Biochemist: The target is the bacterial biotin carboxyl carrier protein of acetyl-CoA carboxylase: MAVKAQISGVFYRAAGPGEAVFVEVGTLVRKGQTLALLESMKLFSKIKASADGEVAEICVQNEDAVSGGQVLFRLKRL

The starting nanobody, numbered sequentially along its chain, is: QVQLAETGGGLVQPGGARTLSCAASESISRFISMGWYRQAPGKPRELVAEIDSNGSTTYGDSLKGRFTISRDNAANTVNLQMNNLAPEDTALYYCNAAIVRRRRLYEYWGQGTQVTVSS

The predicted pose of the binder on its target:
């Protein structure tokens, strides 16, 4: 199950500089849980888990530029 | 510091309805998301409903169709309309809000309001 960027922007793995990442591969997540932040034109949005599950893959790195529709995470249902 | 205050909890009969309100100490337009979570005894906290700054809504899987989240900009509240309540909806309901300041996400939680659906 893929979690995609809704728009182009910059991908962040943590709440702020020096903070622990929201999730890692293997983290159990609930629907709506914040996985990352996306910054576009100085406005932030949350990247949220689309379902309960486990993070199977993190497809991009912190501070990567991403495009709308790009896969950011893969989740597996448990 | 952002403060969130929930109101509207209480005892309700099965099949009944209730509206929860969350008042914020800052303009709700400043948050990137606001929402409601609930926690029943012995269970993890779960998403009930969330509304993002662009108006997009997300609901918990088992709650779709009975609950509606909305924003009231004039009252500066985020409201949860709950219909057709059942004993399994008994929980402490928390307001949650997120804001980004200086490129850092902050989350705030209210103290919660109890909704009890009695048999």
């Amino acid at each position: 199950m893929a979690v995609k960027a809704q728009i182009s922007g910059v991908f962040y793995r943590a709440a702020g500089p020096g903070e622990a990442v929201f999730v890692e591969v293997g983290t159990l997540v609930r629907k709506g849980q914040t996985l990352a932040l996306l910054e576009s034109m100085k406005l932030f949005s949350k990247i949220k888990a689309s379902a309960d599950g486990e993070v199977a893959e993190i497809c991009v790195q912190n501070e990567d530029a991403v495009s709308g529709g790009q896969v950011l995470f893969r989740l597996k249902r448990l | 510091q952002v403060q969130l205050a929930e109101t509207g909890g209480g005892l309700v009969q099965p099949g009944g309805a209730r509206t929860l309100s969350c008042a914020a100490s800052e303009s709700i337009s400043r948050f990137i998301s606001m929402g409601w979570y609930r926690q029943a005894p012995g269970k993890p906290r779960e998403l009930v409903a969330e509304i993002d700054s662009n108006g997009s809504t997300t609901y918990g899987d088992s709650l779709k169709g009975r609950f509606t989240i909305s924003r009231d900009n004039a009252a500066n509240t985020v409201n949860l309309q709950m219909n057709n309540l059942a004993p399994e909806d008994t929980a402490l309901y928390y307001c949650n809000a997120a804001i980004v300041r200086r490129r850092r996400l902050y989350e705030y939680w209210g103290q919660g309001t109890q909704v009890t659906v009695s048999s």

Structural biologist: The structures, and every verdict on whether binding rises, falls or holds, come from computation rather than measurement.

Biochemist: What does the replacement E50Q do in the nanobody's CDR2?

Structural biologist: It is expected to reduce affinity sharply. E50 forms salt bridges with the target's K46 and K48, whereas the glutamine variant has no reliable binding pose. Glutamine keeps the size but removes the charge, which suggests that these lysines need an acidic partner.

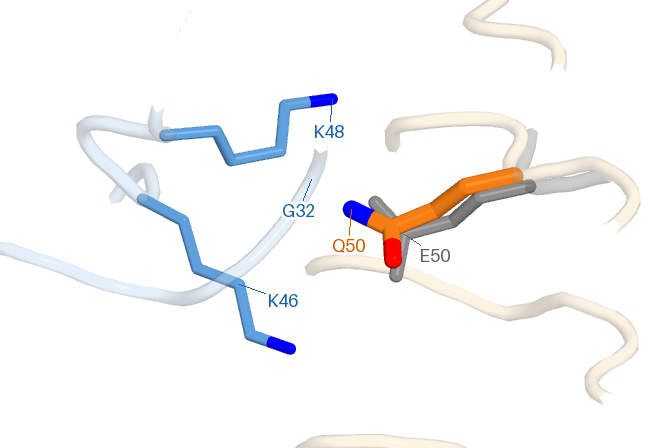
E50Q beside target G32, K46 and K48, with the old side chain gray, the new one orange and target residues blue. These views use one predicted model apiece and draw its polar contacts as dashes; the text counts only contacts that most of the models share.

Biochemist: And N54D, in the same loop?

Structural biologist: This is a better predicted binder and becomes the parent for the next round. Neither residue touches the target consistently, and the nanobody's I32 loses its packing against target K46, so contacts don't explain the gain. Extra negative charge might suit this lysine-rich face from a distance.

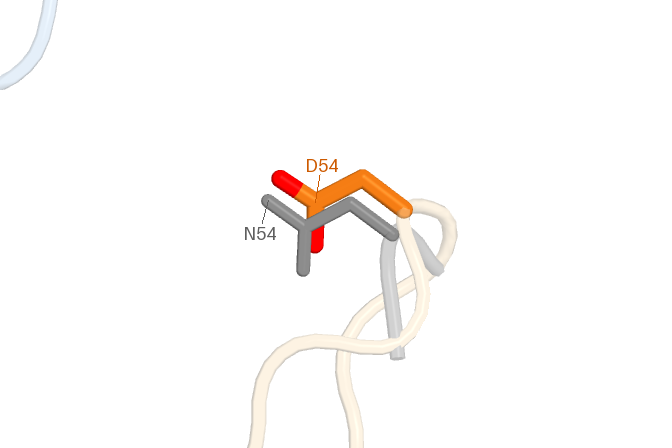
N54D, with no target residue near enough to draw.

Biochemist: What about A98E in CDR3?

Structural biologist: It is predicted to be severely damaging. The alanine only grazes target K46, and with glutamate no convincing complex emerges. Although the charge complements lysine, there may be too little room for it.

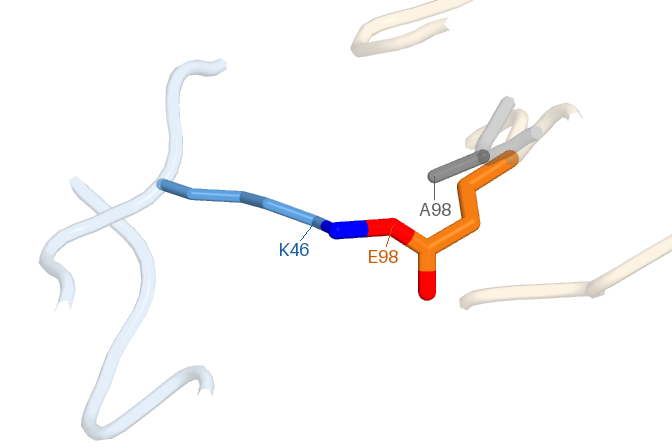
A98E with target K46.

Biochemist: How does R104Y fare, further along CDR3?

Structural biologist: It is predicted to impair binding. Tyrosine rests against target G16 and E19 as arginine does, but cannot keep the salt bridge to E19. The nanobody's neighbouring R103 also loses its hydrogen bond to target Y12. Packing alone seems a poor substitute for the charge.

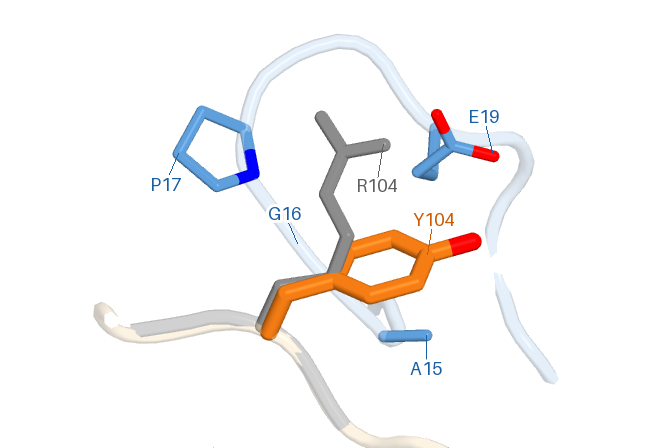
R104Y with target A15, G16, P17 and E19.

Biochemist: What happens with T58M in CDR2?

Structural biologist: That is expected to enhance affinity, and it joins N54D in the parent. Threonine's hydrogen bond to target K48 gives way to methionine packing against both K31 and K48. Lysine has a long hydrocarbon stem, which probably suits a flexible, nonpolar neighbour. Elsewhere, the nanobody's I32 regains target K46 and its L47 settles against K31, though R103 loses the bond to target Y12.

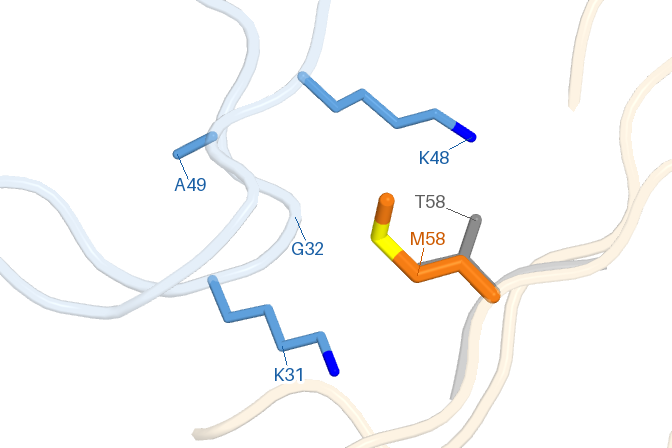
T58M with target K31, G32, K48 and A49.

Biochemist: And S33K, in CDR1?

Structural biologist: A far poorer predicted binder. Serine hydrogen-bonds to target K46, while the lysine variant cannot be placed with confidence. A long, positive side chain plausibly both crowds and repels K46.

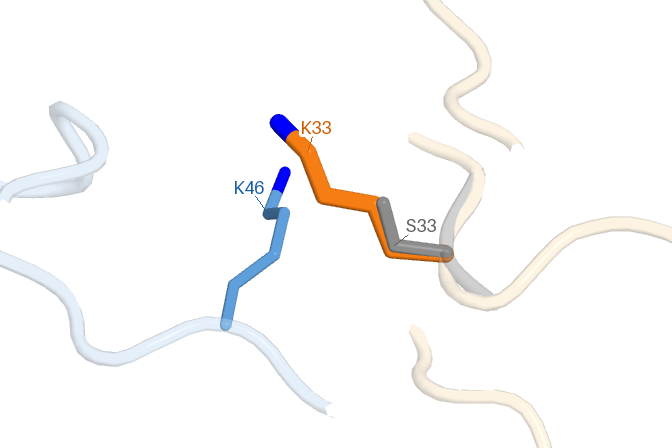
S33K laid onto the parent's pose, with target K46.

Biochemist: What does M58S do?

Structural biologist: It is predicted to impair binding greatly. Serine hydrogen-bonds to target K48, as threonine did, and the nanobody's R103 recovers its bond to target Y12, but methionine's packing on K31 and K48 is gone. Across these three residues, nonpolar surface appears to be worth more than a hydroxyl.

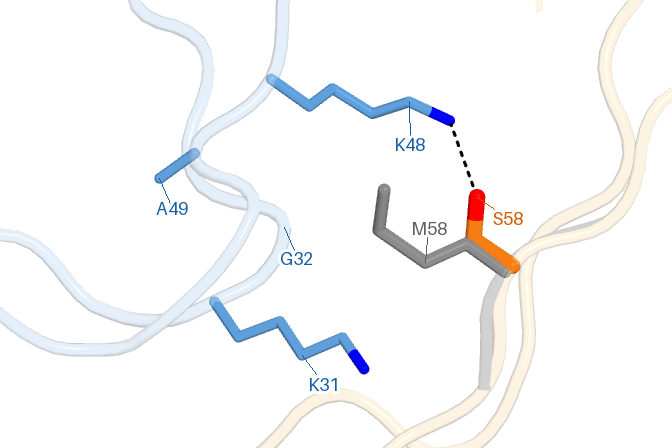
M58S with target K31, G32, K48 and A49.

Biochemist: How about S33F?

Structural biologist: Expect a steep drop in affinity. No dependable pose is found for this variant. Phenylalanine cannot make serine's hydrogen bond to target K46, and its ring may be too bulky for the site.

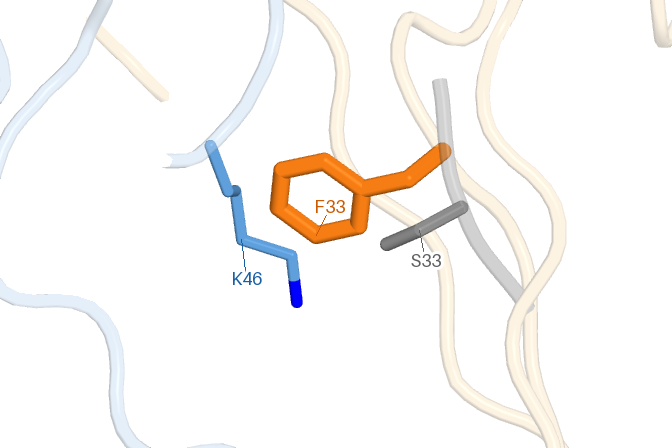
S33F with target K46.

Biochemist: What comes of D52T in CDR2?

Structural biologist: It is predicted to be highly damaging. Aspartate forms a salt bridge with target K48, which threonine hardly reaches. The nanobody's E50 now packs against K48, while its I32 slips off K46. Apparently K48 needs this acid even with E50 present.

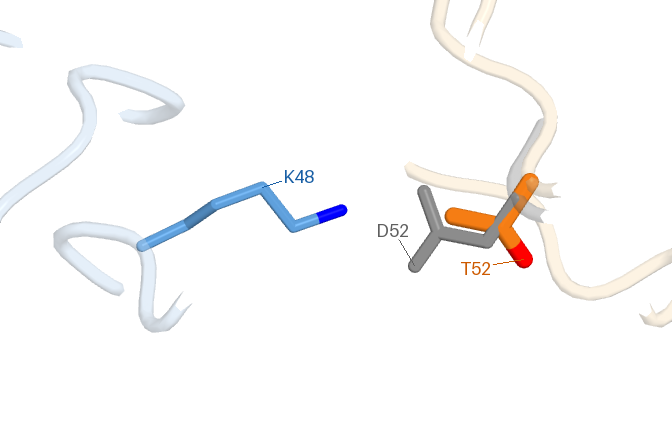
D52T with target K48.

Biochemist: And L105F in CDR3?

Structural biologist: It is predicted to improve binding and is carried forward with N54D and T58M. Phenylalanine keeps leucine's backbone-to-backbone hydrogen bond with target A15 and its packing on A15, F22 and L37, and also reaches K46. The ring probably fills this hydrophobic patch more fully. The nanobody's R103 gains a hydrogen bond to target Y12 and a salt bridge to E39, while its E107 loses the salt bridge to K46.

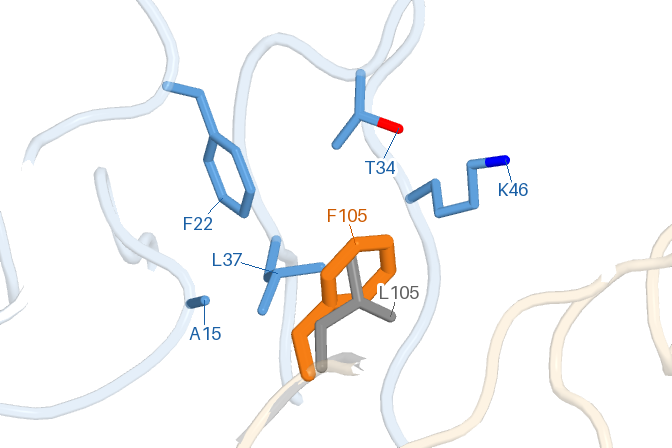
L105F with target A15, F22, T34, L37 and K46.

Biochemist: What does I32E do in CDR1?

Structural biologist: It is expected to reduce affinity drastically. Isoleucine lies against S45 and K46 on a target strand, and glutamate leaves no credible pose. The position seems to need nonpolar packing, even beside a lysine.

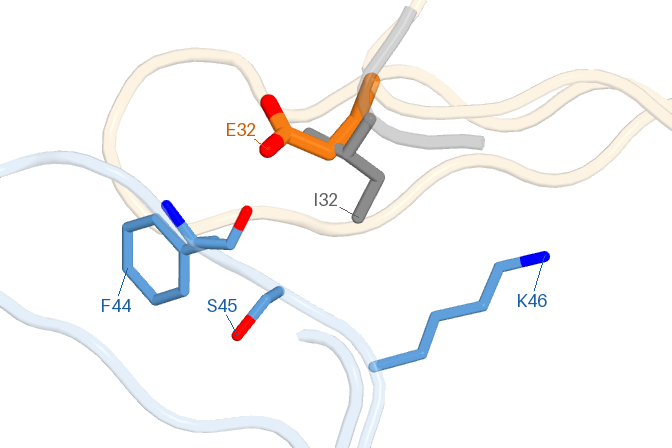
I32E with target F44, S45 and K46.

Biochemist: How does F105I compare with the parent?

Structural biologist: It is a much poorer predicted binder. Phenylalanine covers target A15, F22, L37 and K46, but isoleucine yields no trustworthy complex. Since leucine does fit, shape probably matters as well as hydrophobicity. Isoleucine branches right next to the backbone, which could disturb the packing or the hydrogen bond to A15.

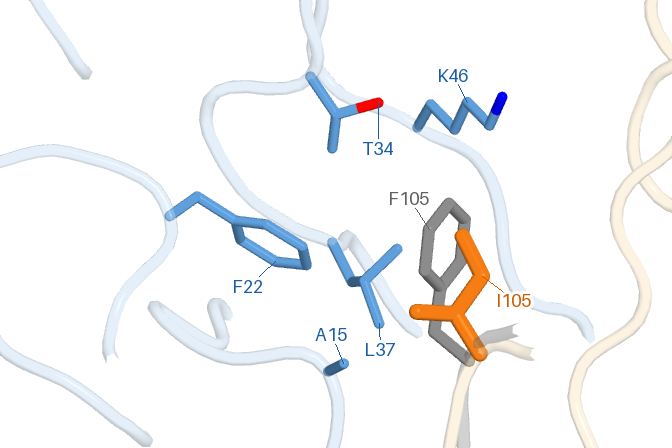
F105I with target A15, F22, T34, L37 and K46.

Biochemist: What about S33D?

Structural biologist: It is predicted to impair binding, though less than lysine or phenylalanine there. In place of serine's hydrogen bond, aspartate packs on target K46 and forms salt bridges with K46 and K48, and the nanobody's E107 regains its bridge to K46. These contacts don't account for the loss. Perhaps burying another acid near the nanobody's E50 and D52 costs more than it returns.

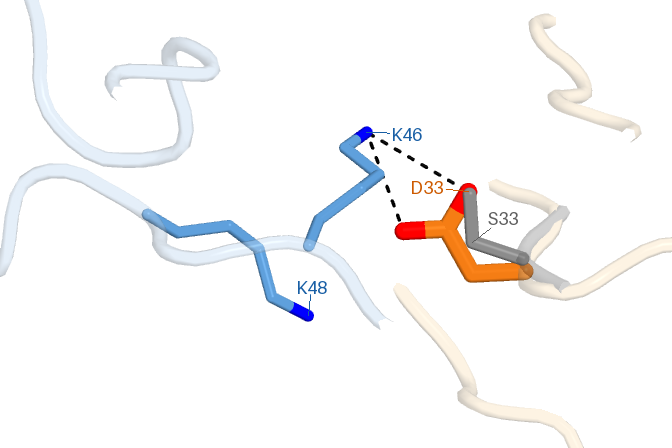
S33D with target K46 and K48.

Biochemist: And S33R?

Structural biologist: Arginine is predicted to be very damaging. Serine's bond to target K46 gives way to a complex too uncertain to interpret. Every replacement here is larger than serine and fares worse, which suggests a tight site where a complementary charge only softens the penalty.

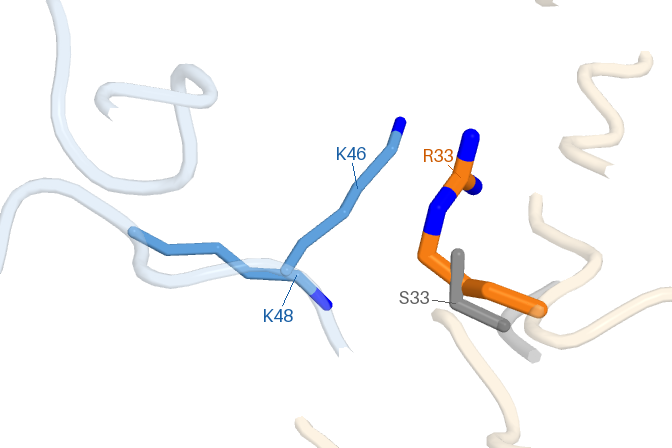
S33R with target K46 and K48.

Biochemist: Back in CDR3, what does R104S do?

Structural biologist: It is expected to reduce affinity. In the current parent, arginine packs on target A15 and pairs with E19, whereas serine just brushes the loop at A15, G16 and P17. The nanobody's I32 picks up target F44, but R103 loses its bond to target Y12. Serine presumably lacks both the reach and the charge.

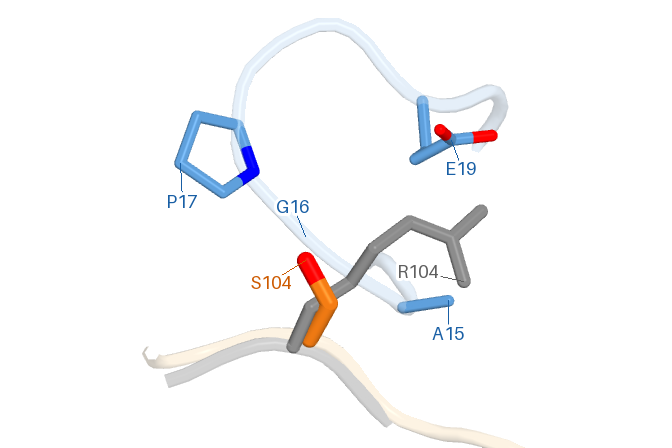
R104S with target A15, G16, P17 and E19.

Biochemist: And R104N?

Structural biologist: This too is a poorer predicted binder. Asparagine only skims target A15, G16 and P17, and the nanobody's R103 loses its salt bridge to target E39. Tyrosine, serine and asparagine all forfeit the pairing with target E19, making that the likeliest shared cause.

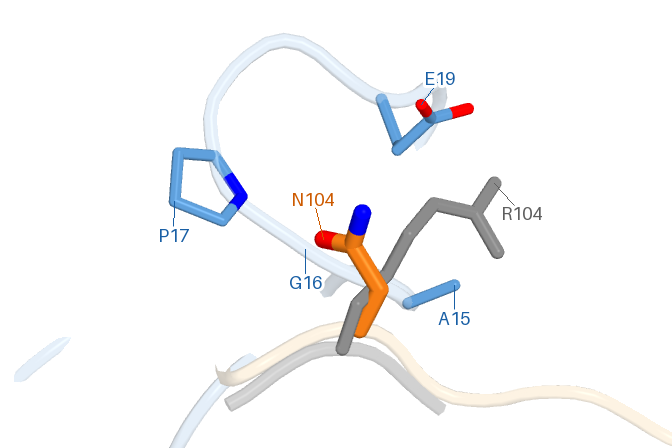
R104N with target A15, G16, P17 and E19.

Biochemist: What happens with V100L, also in CDR3?

Structural biologist: It is predicted to impair binding severely. Leucine packs on target F44 just as valine does, but the nanobody's R103 loses its links to both Y12 and E39 of the target. The longer side chain may nudge the loop out of position.

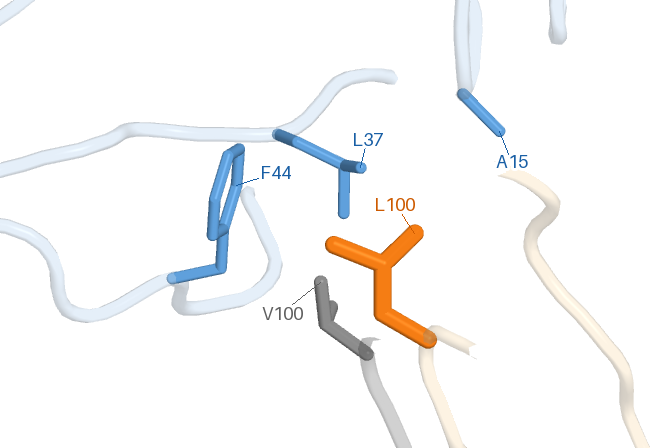
V100L with target A15, L37 and F44.

Biochemist: And Y59L in CDR2?

Structural biologist: It is predicted to be tolerated, with essentially no change, so the parent keeps tyrosine. Both residues hydrogen-bond to target K31 through their backbone, which probably explains why the side chain matters little.

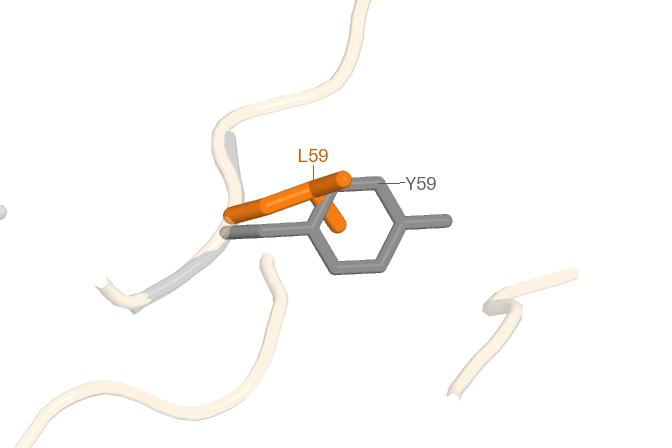
Y59L, with no target residue close enough to show.

Biochemist: Which design comes out best overall?

Structural biologist: The one carrying N54D, T58M and L105F. It is a far better predicted binder than the starting nanobody, with a confidently modelled interface. Its sequence is: QVQLAETGGGLVQPGGARTLSCAASESISRFISMGWYRQAPGKPRELVAEIDSDGSTMYGDSLKGRFTISRDNAANTVNLQMNNLAPEDTALYYCNAAIVRRRRFYEYWGQGTQVTVSS

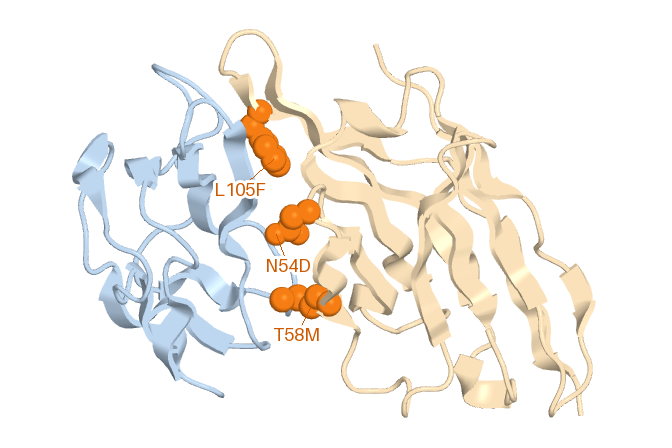
The final complex, with the target pale blue, the nanobody pale orange and the side chains that differ from the start as orange spheres.

Biochemist: What does this target want from a binder?

Structural biologist: The predictions favor meeting its lysines with both charge and packing. The nanobody's E50 and D52 supply acids for target K48, with E50 also serving K46, and framework D61 pairs with K31. Nonpolar I32 and M58 lie along these lysines, while small S33 hydrogen-bonds to K46. Aspartate is favored at nanobody position 54 despite making no steady contact.

In CDR3, they favor phenylalanine at 105 for the target's A15, F22 and L37 patch, compact valine at 100 against F44, and arginine at 104 for E19. The nanobody's R103 adds links to target Y12 and E39, though no replacement tests it directly.

They argue against neutralizing nanobody positions 50, 52 or 104, enlarging 33 or 100, and placing serine at 58 or isoleucine at 105. Acids are disfavored at 32, 33 and 98, so a nearby target lysine is not reason enough to add one: the side chain also has to suit the space.